# Side-chain changes in a minibinder against phosphoglycerate mutase

Target, phosphoglycerate mutase from Enterobacteriaceae: MRIYLVRHGETQWNAAGRVQGQLDSPVTARGIQQIAALCRALENEEIGCVVTSTLGRATLAAAQIAARFNCPVREDARLIERSFGGGDGNLYDEDLLCYGEPVAEVSQRAIAALLDISRLTTGNVCVVTHGHVIQSVVARLADNRHENFPRYAHDNGAYSVLDVTDNALTLVKWGIATHLLRI

Starting minibinder, 64 residues: VKLKRRNSARFLKEFYVVATGVDEIDEEVERAILQSFSDEEVEALLEHARNSSNPAYRRVAEAE

The predicted pose of the binder on its target:
């Protein structure tokens, strides 16, 4: 089976270069369009379920996807964005990244969720989550080093592809954004 | 129950408000949301909202 990891569409704080963490800001019109383009890019992938972070920017994207594929939506709080503590909403600062939830813990909770999803579904799944979550998972699968997550910057509305065989996650491709070129 | 286009716009705006927690949505976002969902997709979303474990989504669906 395959899992399609999706970063939610652009929000106002994404456009402003602000770290969101576990706070929300409004999804932009461009953010809505990014997820519409994602749905077109995946139209021939038999998506039978959407699983989403509980944060509103992700649940909106999940609703767009589930409506397009006419499939169920489930929530999993283990898919929420990395917490940056008191730094949520601030302009991006590399020192801010030192005060947040350890990236090892982000990858651990996300991988646990992805493995449970793979055991509870029989078809392909779209998983809607956040930038640091995807980056930490991709770094873990590609390099066996969650510390490498900065290498795997992931655009809003982009997706990564995982294969699940014998209860093991394998990275097929990451950061696919070709559907976003004209947004 | 089949929604008219007018009711679809209201439902989609209220859905956005519940999902994102904002009190108002600007006209550009409203247009993008309305264009993102076909009439058939609005009906699918309405059915999901009716069956949601989140009572806020269920209330939005019942208002239609």
């Amino acid at each position: 089976m395959r899992i399609y990891l999706v970063r939610h569409g652009e929000t106002q704080w994404n456009a402003a270069g602000r770290v969101q963490g576990q706070l929300d800001s409004p999804v932009t019109a461009r953010g809505i369009q990014q997820i519409a383009a994602l749905c077109r890019a995946l139209e021939n992938e038999e998506i039978g379920c959407v699983v989403t972070s509980t944060l509103g920017r992700a649940t909106l994207a999940a609703a767009q996807i589930a409506a397009r594929f006419n499939c169920p939506v489930r929530e999993d709080a283990r898919l929420i964005e990395r917490s940056f503590g008191g730094g949520d909403g601030n302009l991006y600062d590399e020192d801010l990244l030192c005060y947040g939830e350890p990236v090892a813990e982000v990858s651990q909770r996300a991988i646990a969720a992805l493995l449970d999803i793979s055991r509870l579904t029989t078809g392909n799944v779209c998983v809607v989550t956040h930038g640091h979550v995807i980056q930490s998972v991709v770094a873990r699968l590609a390099d066996n080093r969650h510390e490498n997550f900065p290498r795997y910057a992931h655009d809003n509305g982009a997706y990564s592809v995982l294969d699940v065989t014998d209860n093991a996650l394998t990275l097929v491709k990451w950061g696919i954004a070709t559907h976003l070129l004209r947004i | 129950v089949k929604l008219k286009r007018r009711n679809s716009a209201r439902f989609l705006k209220e859905f956005y408000v519940v999902a994102t927690g904002v009190d108002e949505i600007d006209e550009e976002v409203e247009r993008a949301i309305l264009q993102s969902f076909s009439d058939e997709e609005v009906e699918a979303l309405l059915e999901h909202a009716r069956n949601s474990s989140n009572p806020a989504y269920r209330r939005v669906a019942e208002a239609e």

The site on the target comprises a largely nonpolar helical surface (including A29, I32, L60, A63 and A67), the loop from D24 to T28, and a loop and strand from N70 to E75. Each candidate is compared with the template, the best design so far. All structures and outcomes here are computed predictions, plausible but untested by experiment.

## Candidate 1: A44N

Binder A44, in helix 3, only grazes target A67 and N70. Predicted binding by the A44N variant surpasses that of the template. The asparagine rests against both residues and hydrogen-bonds to the A67 backbone, probably bridging a gap that alanine cannot. The change is kept.

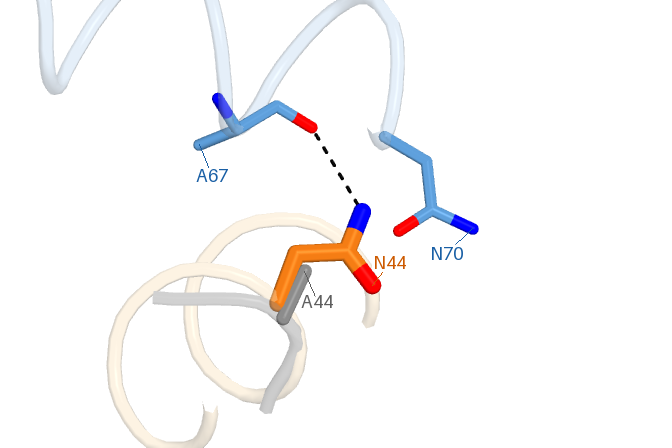
A44N beside target A67 and N70, with the old side chain in gray, the new one in orange and target residues in blue. In every panel, a dashed line is a polar contact in that particular model; the discussion ignores those that don't recur across predictions.

## Candidate 2: A19G

Binder A19, in helix 1, lies against target L60. The A19G variant may well bind less tightly than the template, according to the prediction. Glycine merely brushes target G56, although binder L45 gains contact with target A67. Losing the methyl group probably costs both packing and helix stability. Alanine stays.

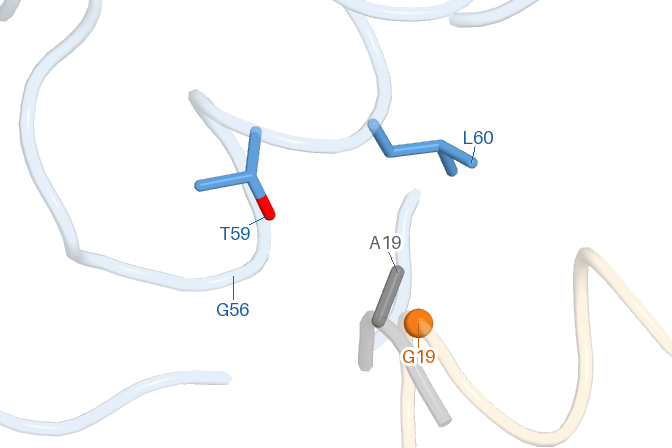
A19G with target G56, T59 and L60.

## Candidate 3: E41D

Binder E41, in helix 3, touches target A67 and R68 and forms a salt bridge with the latter. In this binder, E41D boosts predicted binding. Aspartate still touches R68 but lacks the salt bridge, and binder F37 loses contact with target A67. The contacts do not explain the gain. D41 joins the template.

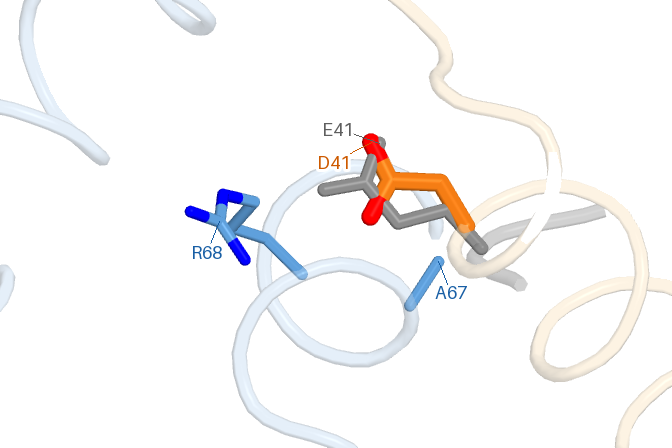
E41D with target A67 and R68.

## Candidate 4: A32L

Binder A32, in helix 2, sits against target A29 and I32. The binder carrying A32L underperforms the template in modelled binding. Leucine additionally reaches target Q33, but contacts shift elsewhere: binder A19 leaves target L60, binder D41 leaves target R68, and binder N44 loses its hydrogen bond. The extra bulk may nudge the binder out of position. The change is dropped.

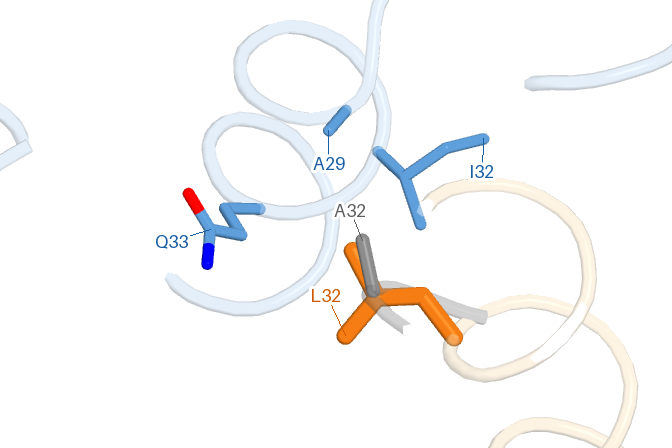
A32L with target A29, I32 and Q33.

## Candidate 5: D41G

Binder D41 leans on target R68. With D41G, predicted binding is essentially unaffected. Glycine scarcely reaches target A67, and binder N44 loses its hydrogen bond while binder S36 makes one to target Q64, possibly in compensation. Since glycine does about as well as aspartate, charge here appears dispensable. The template retains D41.

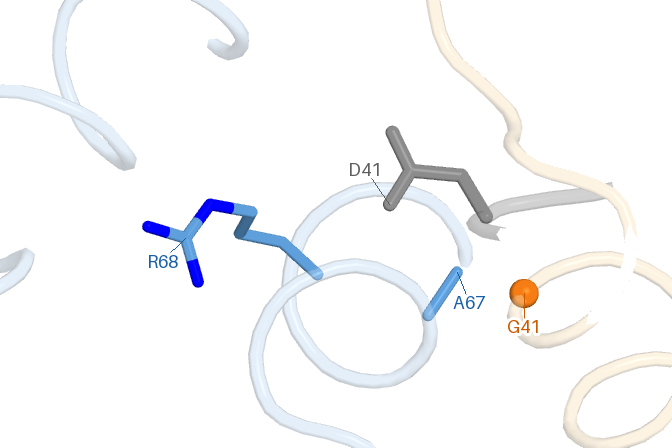
D41G with target A67 and R68.

## Candidate 6: Y16W

Binder Y16, in helix 1, contacts target L60 and hydrogen-bonds to the backbone of target V27. Computed binding by the Y16W variant trails far behind that of the template. Tryptophan touches target I32 and L60 without that bond, and binder F15 loses its contact with L60. The larger ring apparently cannot replace tyrosine's hydroxyl. Y16 stays.

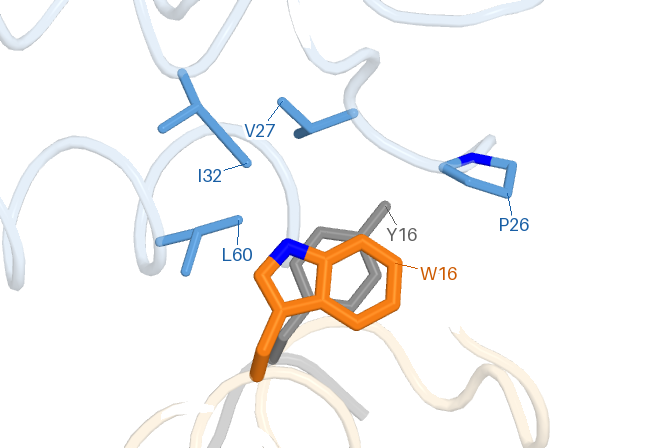
Y16W with target P26, V27, I32 and L60.

## Candidate 7: Y16F

Y16F removes the hydroxyl from the same tyrosine, which contacts target V27 and L60. This variant is expected to bind far less tightly than the template. Phenylalanine lies against target L60, A63 and Q64 with no bond to V27, while binder F15 and A19 both lose contact with L60. The hydroxyl therefore seems to anchor helix 1. The change is discarded.

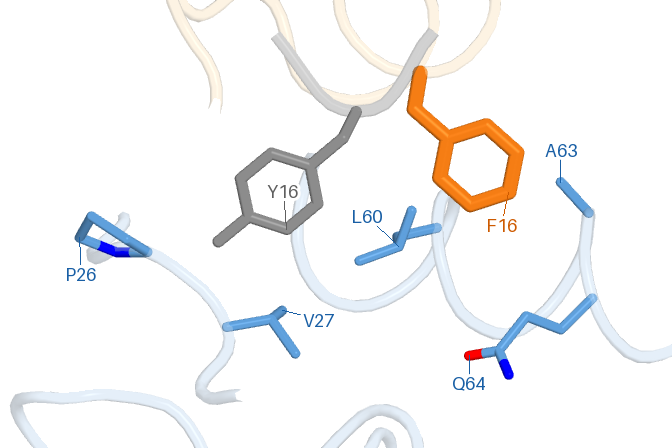
Y16F with target P26, V27, L60, A63 and Q64.

## Candidate 8: H48N

Binder H48, in helix 3, hydrogen-bonds to the backbone of target C71. In this binder, H48N strengthens predicted binding. Asparagine preserves the bond, and binder Y57 gains one to target T59. The smaller side chain may let the neighboring helix settle against the target. N48 is carried forward.

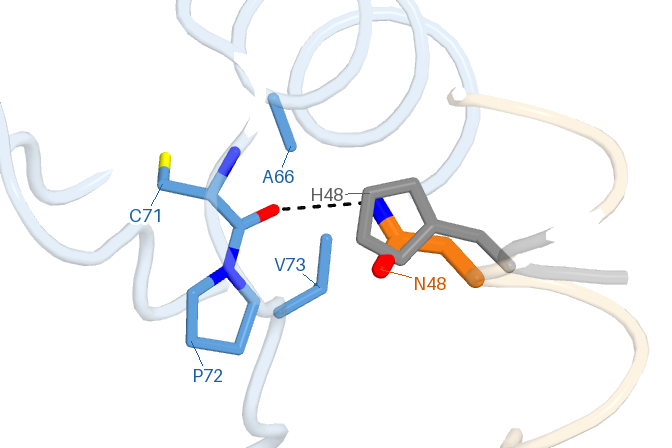
H48N with target A66, C71, P72 and V73.

## Candidate 9: E28Q+L45G+N48S

Binder E28, in helix 2, contacts target A29. In helix 3, binder L45 contacts target A63 and binder N48 bonds to the target C71 backbone. The binder carrying E28Q+L45G+N48S greatly underperforms the template in predicted binding. The new residues only skim target A29, A67 and V73, respectively. Lost packing, a lost hydrogen bond and a glycine within a helix could all contribute, but their effects cannot be separated. None is kept.

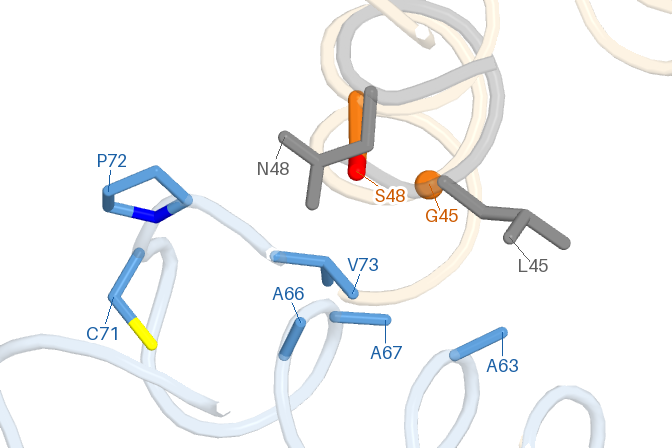
L45G+N48S with target A63, A66, A67, C71, P72 and V73.

## Candidate 10: I33L

Binder I33, in helix 2, meets target I32. With I33L, modelled binding is about the same. Leucine keeps that contact, and binder F37 regains target A67. Either isomer seems to suit this nonpolar patch. I33 remains.

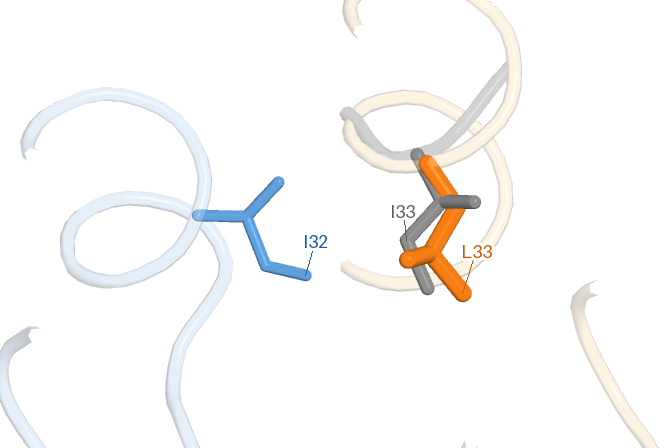
I33L with target I32.

## Candidate 11: T20H+S53E+E64V

Binder T20, in helix 1, grazes target D24, V27 and L60. Among the binder's loop residues, S53 grazes target E75 and E64 has no persistent contact. Predicted binding by the T20H+S53E+E64V variant exceeds that of the template.

Histidine hydrogen-bonds to target D24 and the V27 backbone and nestles against target P26, V27 and R57. Binder Y16 gains contact with target P26, while binder A19 and V22 lose their packing. Binder E53 bonds to the target E75 backbone despite their like charges, and binder V64 makes no lasting contact. Histidine, which can both donate and accept hydrogen bonds, suits this loop, but no candidate isolates its contribution. All three changes are kept.

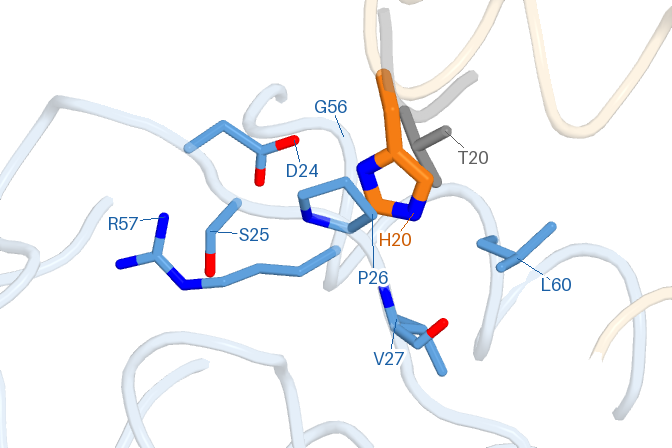
T20H with target D24, S25, P26, V27, G56, R57 and L60.

## Candidate 12: I33L

In the updated template, binder I33 still meets target I32. The I33L variant is expected to bind about as tightly as this template. Leucine makes the same contact, again suggesting that the position of the branch matters little. Isoleucine stays.

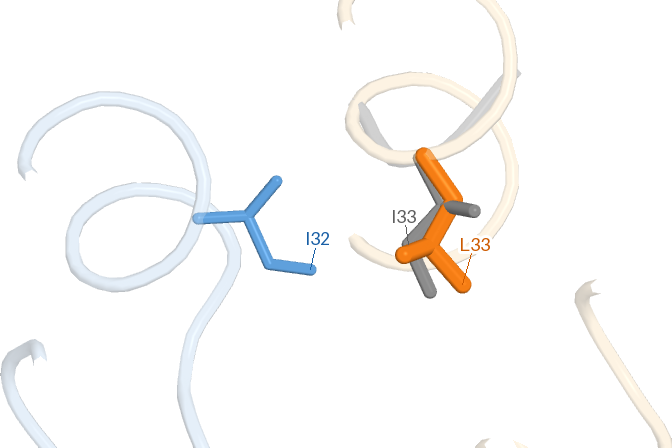
I33L beside target I32.

## Candidate 13: Y16F

Binder Y16 now touches target P26, V27 and L60 and still bonds to the V27 backbone. In this binder, Y16F reduces predicted binding. Phenylalanine touches target I32 and L60 without that bond, and binder H20 trades its bond to target D24 for one to the target S25 backbone. The penalty is milder than before, perhaps because H20 also holds the loop. Tyrosine is retained.

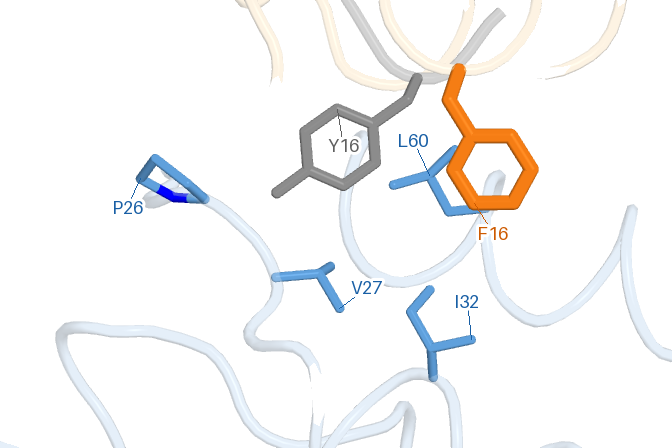
Y16F with target P26, V27, I32 and L60.

## Candidate 14: H20Y+A32K+Y57R

Binder H20 bonds to target D24 and V27, binder A32 abuts target A29 and I32, and binder Y57, in helix 4, touches and bonds to target T59. The binder carrying H20Y+A32K+Y57R falls far short of the template in computed binding.

The new tyrosine packs broadly but lacks histidine's hydrogen bonds. Lysine reaches target Q33, as leucine did. Arginine keeps the T59 bond and forms a salt bridge with target E75, whose backbone bond to binder E53 disappears. Lost loop bonds and crowding at binder position 32 are plausible causes, though no single change can be blamed. All are discarded.

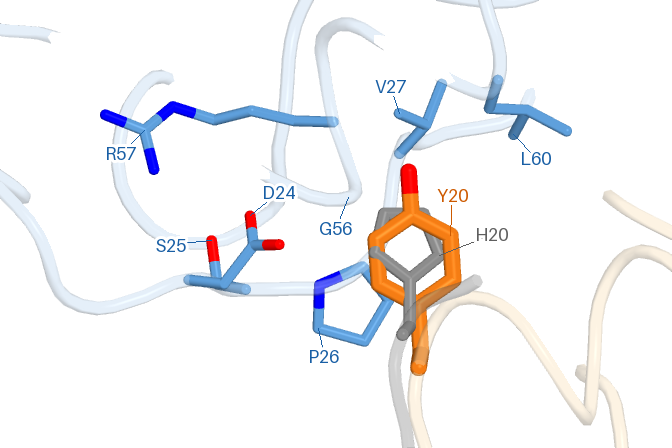
H20Y with target D24, S25, P26, V27, G56, R57 and L60.

## Candidate 15: E53G

Binder loop residue E53 bonds to the backbone of target E75, close to its negative charge. With E53G, predicted binding is practically unchanged. Glycine makes no stable contact, so relief from repulsion may offset the lost bond. E53 remains.

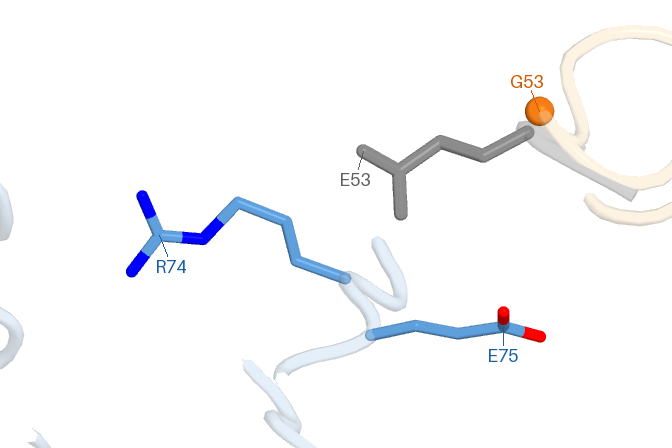
E53G with target R74 and E75.

## The design with T20H+E41D+A44N+H48N+S53E+E64V

Candidate 11 is the best design overall. It is predicted to bind far better than the starting minibinder, and its interface is modelled with confidence.

Final sequence: VKLKRRNSARFLKEFYVVAHGVDEIDEEVERAILQSFSDEDVENLLENARNSENPAYRRVAEAV

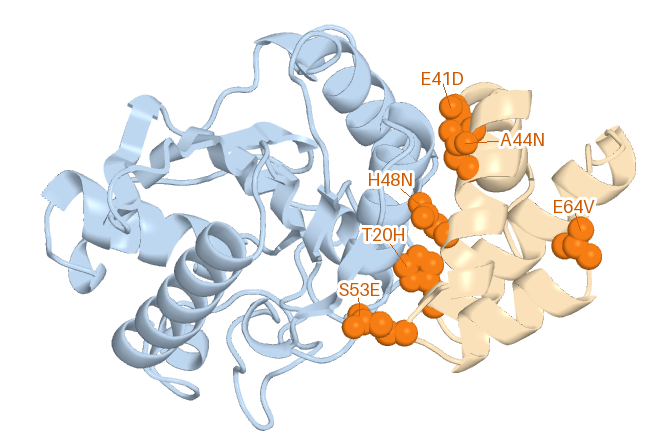
The final complex, with the target in pale blue, the binder in pale orange and side chains that differ from the start as orange spheres.

The predictions favor a nonpolar center flanked by hydrogen bonds to the target backbone. On one flank, tyrosine at binder position 16, bonded to target V27, is the clearest preference. Histidine at binder position 20 engages the same loop, though it is tested only in combination. On the other flank, asparagines at binder positions 44 and 48 reach the backbones of target A67 and C71, and binder Y57 bonds to target T59 nearby.

In the center, binder F15, V29, A32, I33, F37 and L45 cover the target's helical surface. Binder position 33 accepts isoleucine or leucine, while position 32 favors the small alanine. Position 41 prefers aspartate to glutamate, and both it and position 53 tolerate glycine.

The predictions disfavor phenylalanine or tryptophan at binder position 16, bulk at 32, and glycine at 19 and possibly 45. They give no reason to pursue salt bridges to target R68 or E75 at the expense of backbone hydrogen bonds.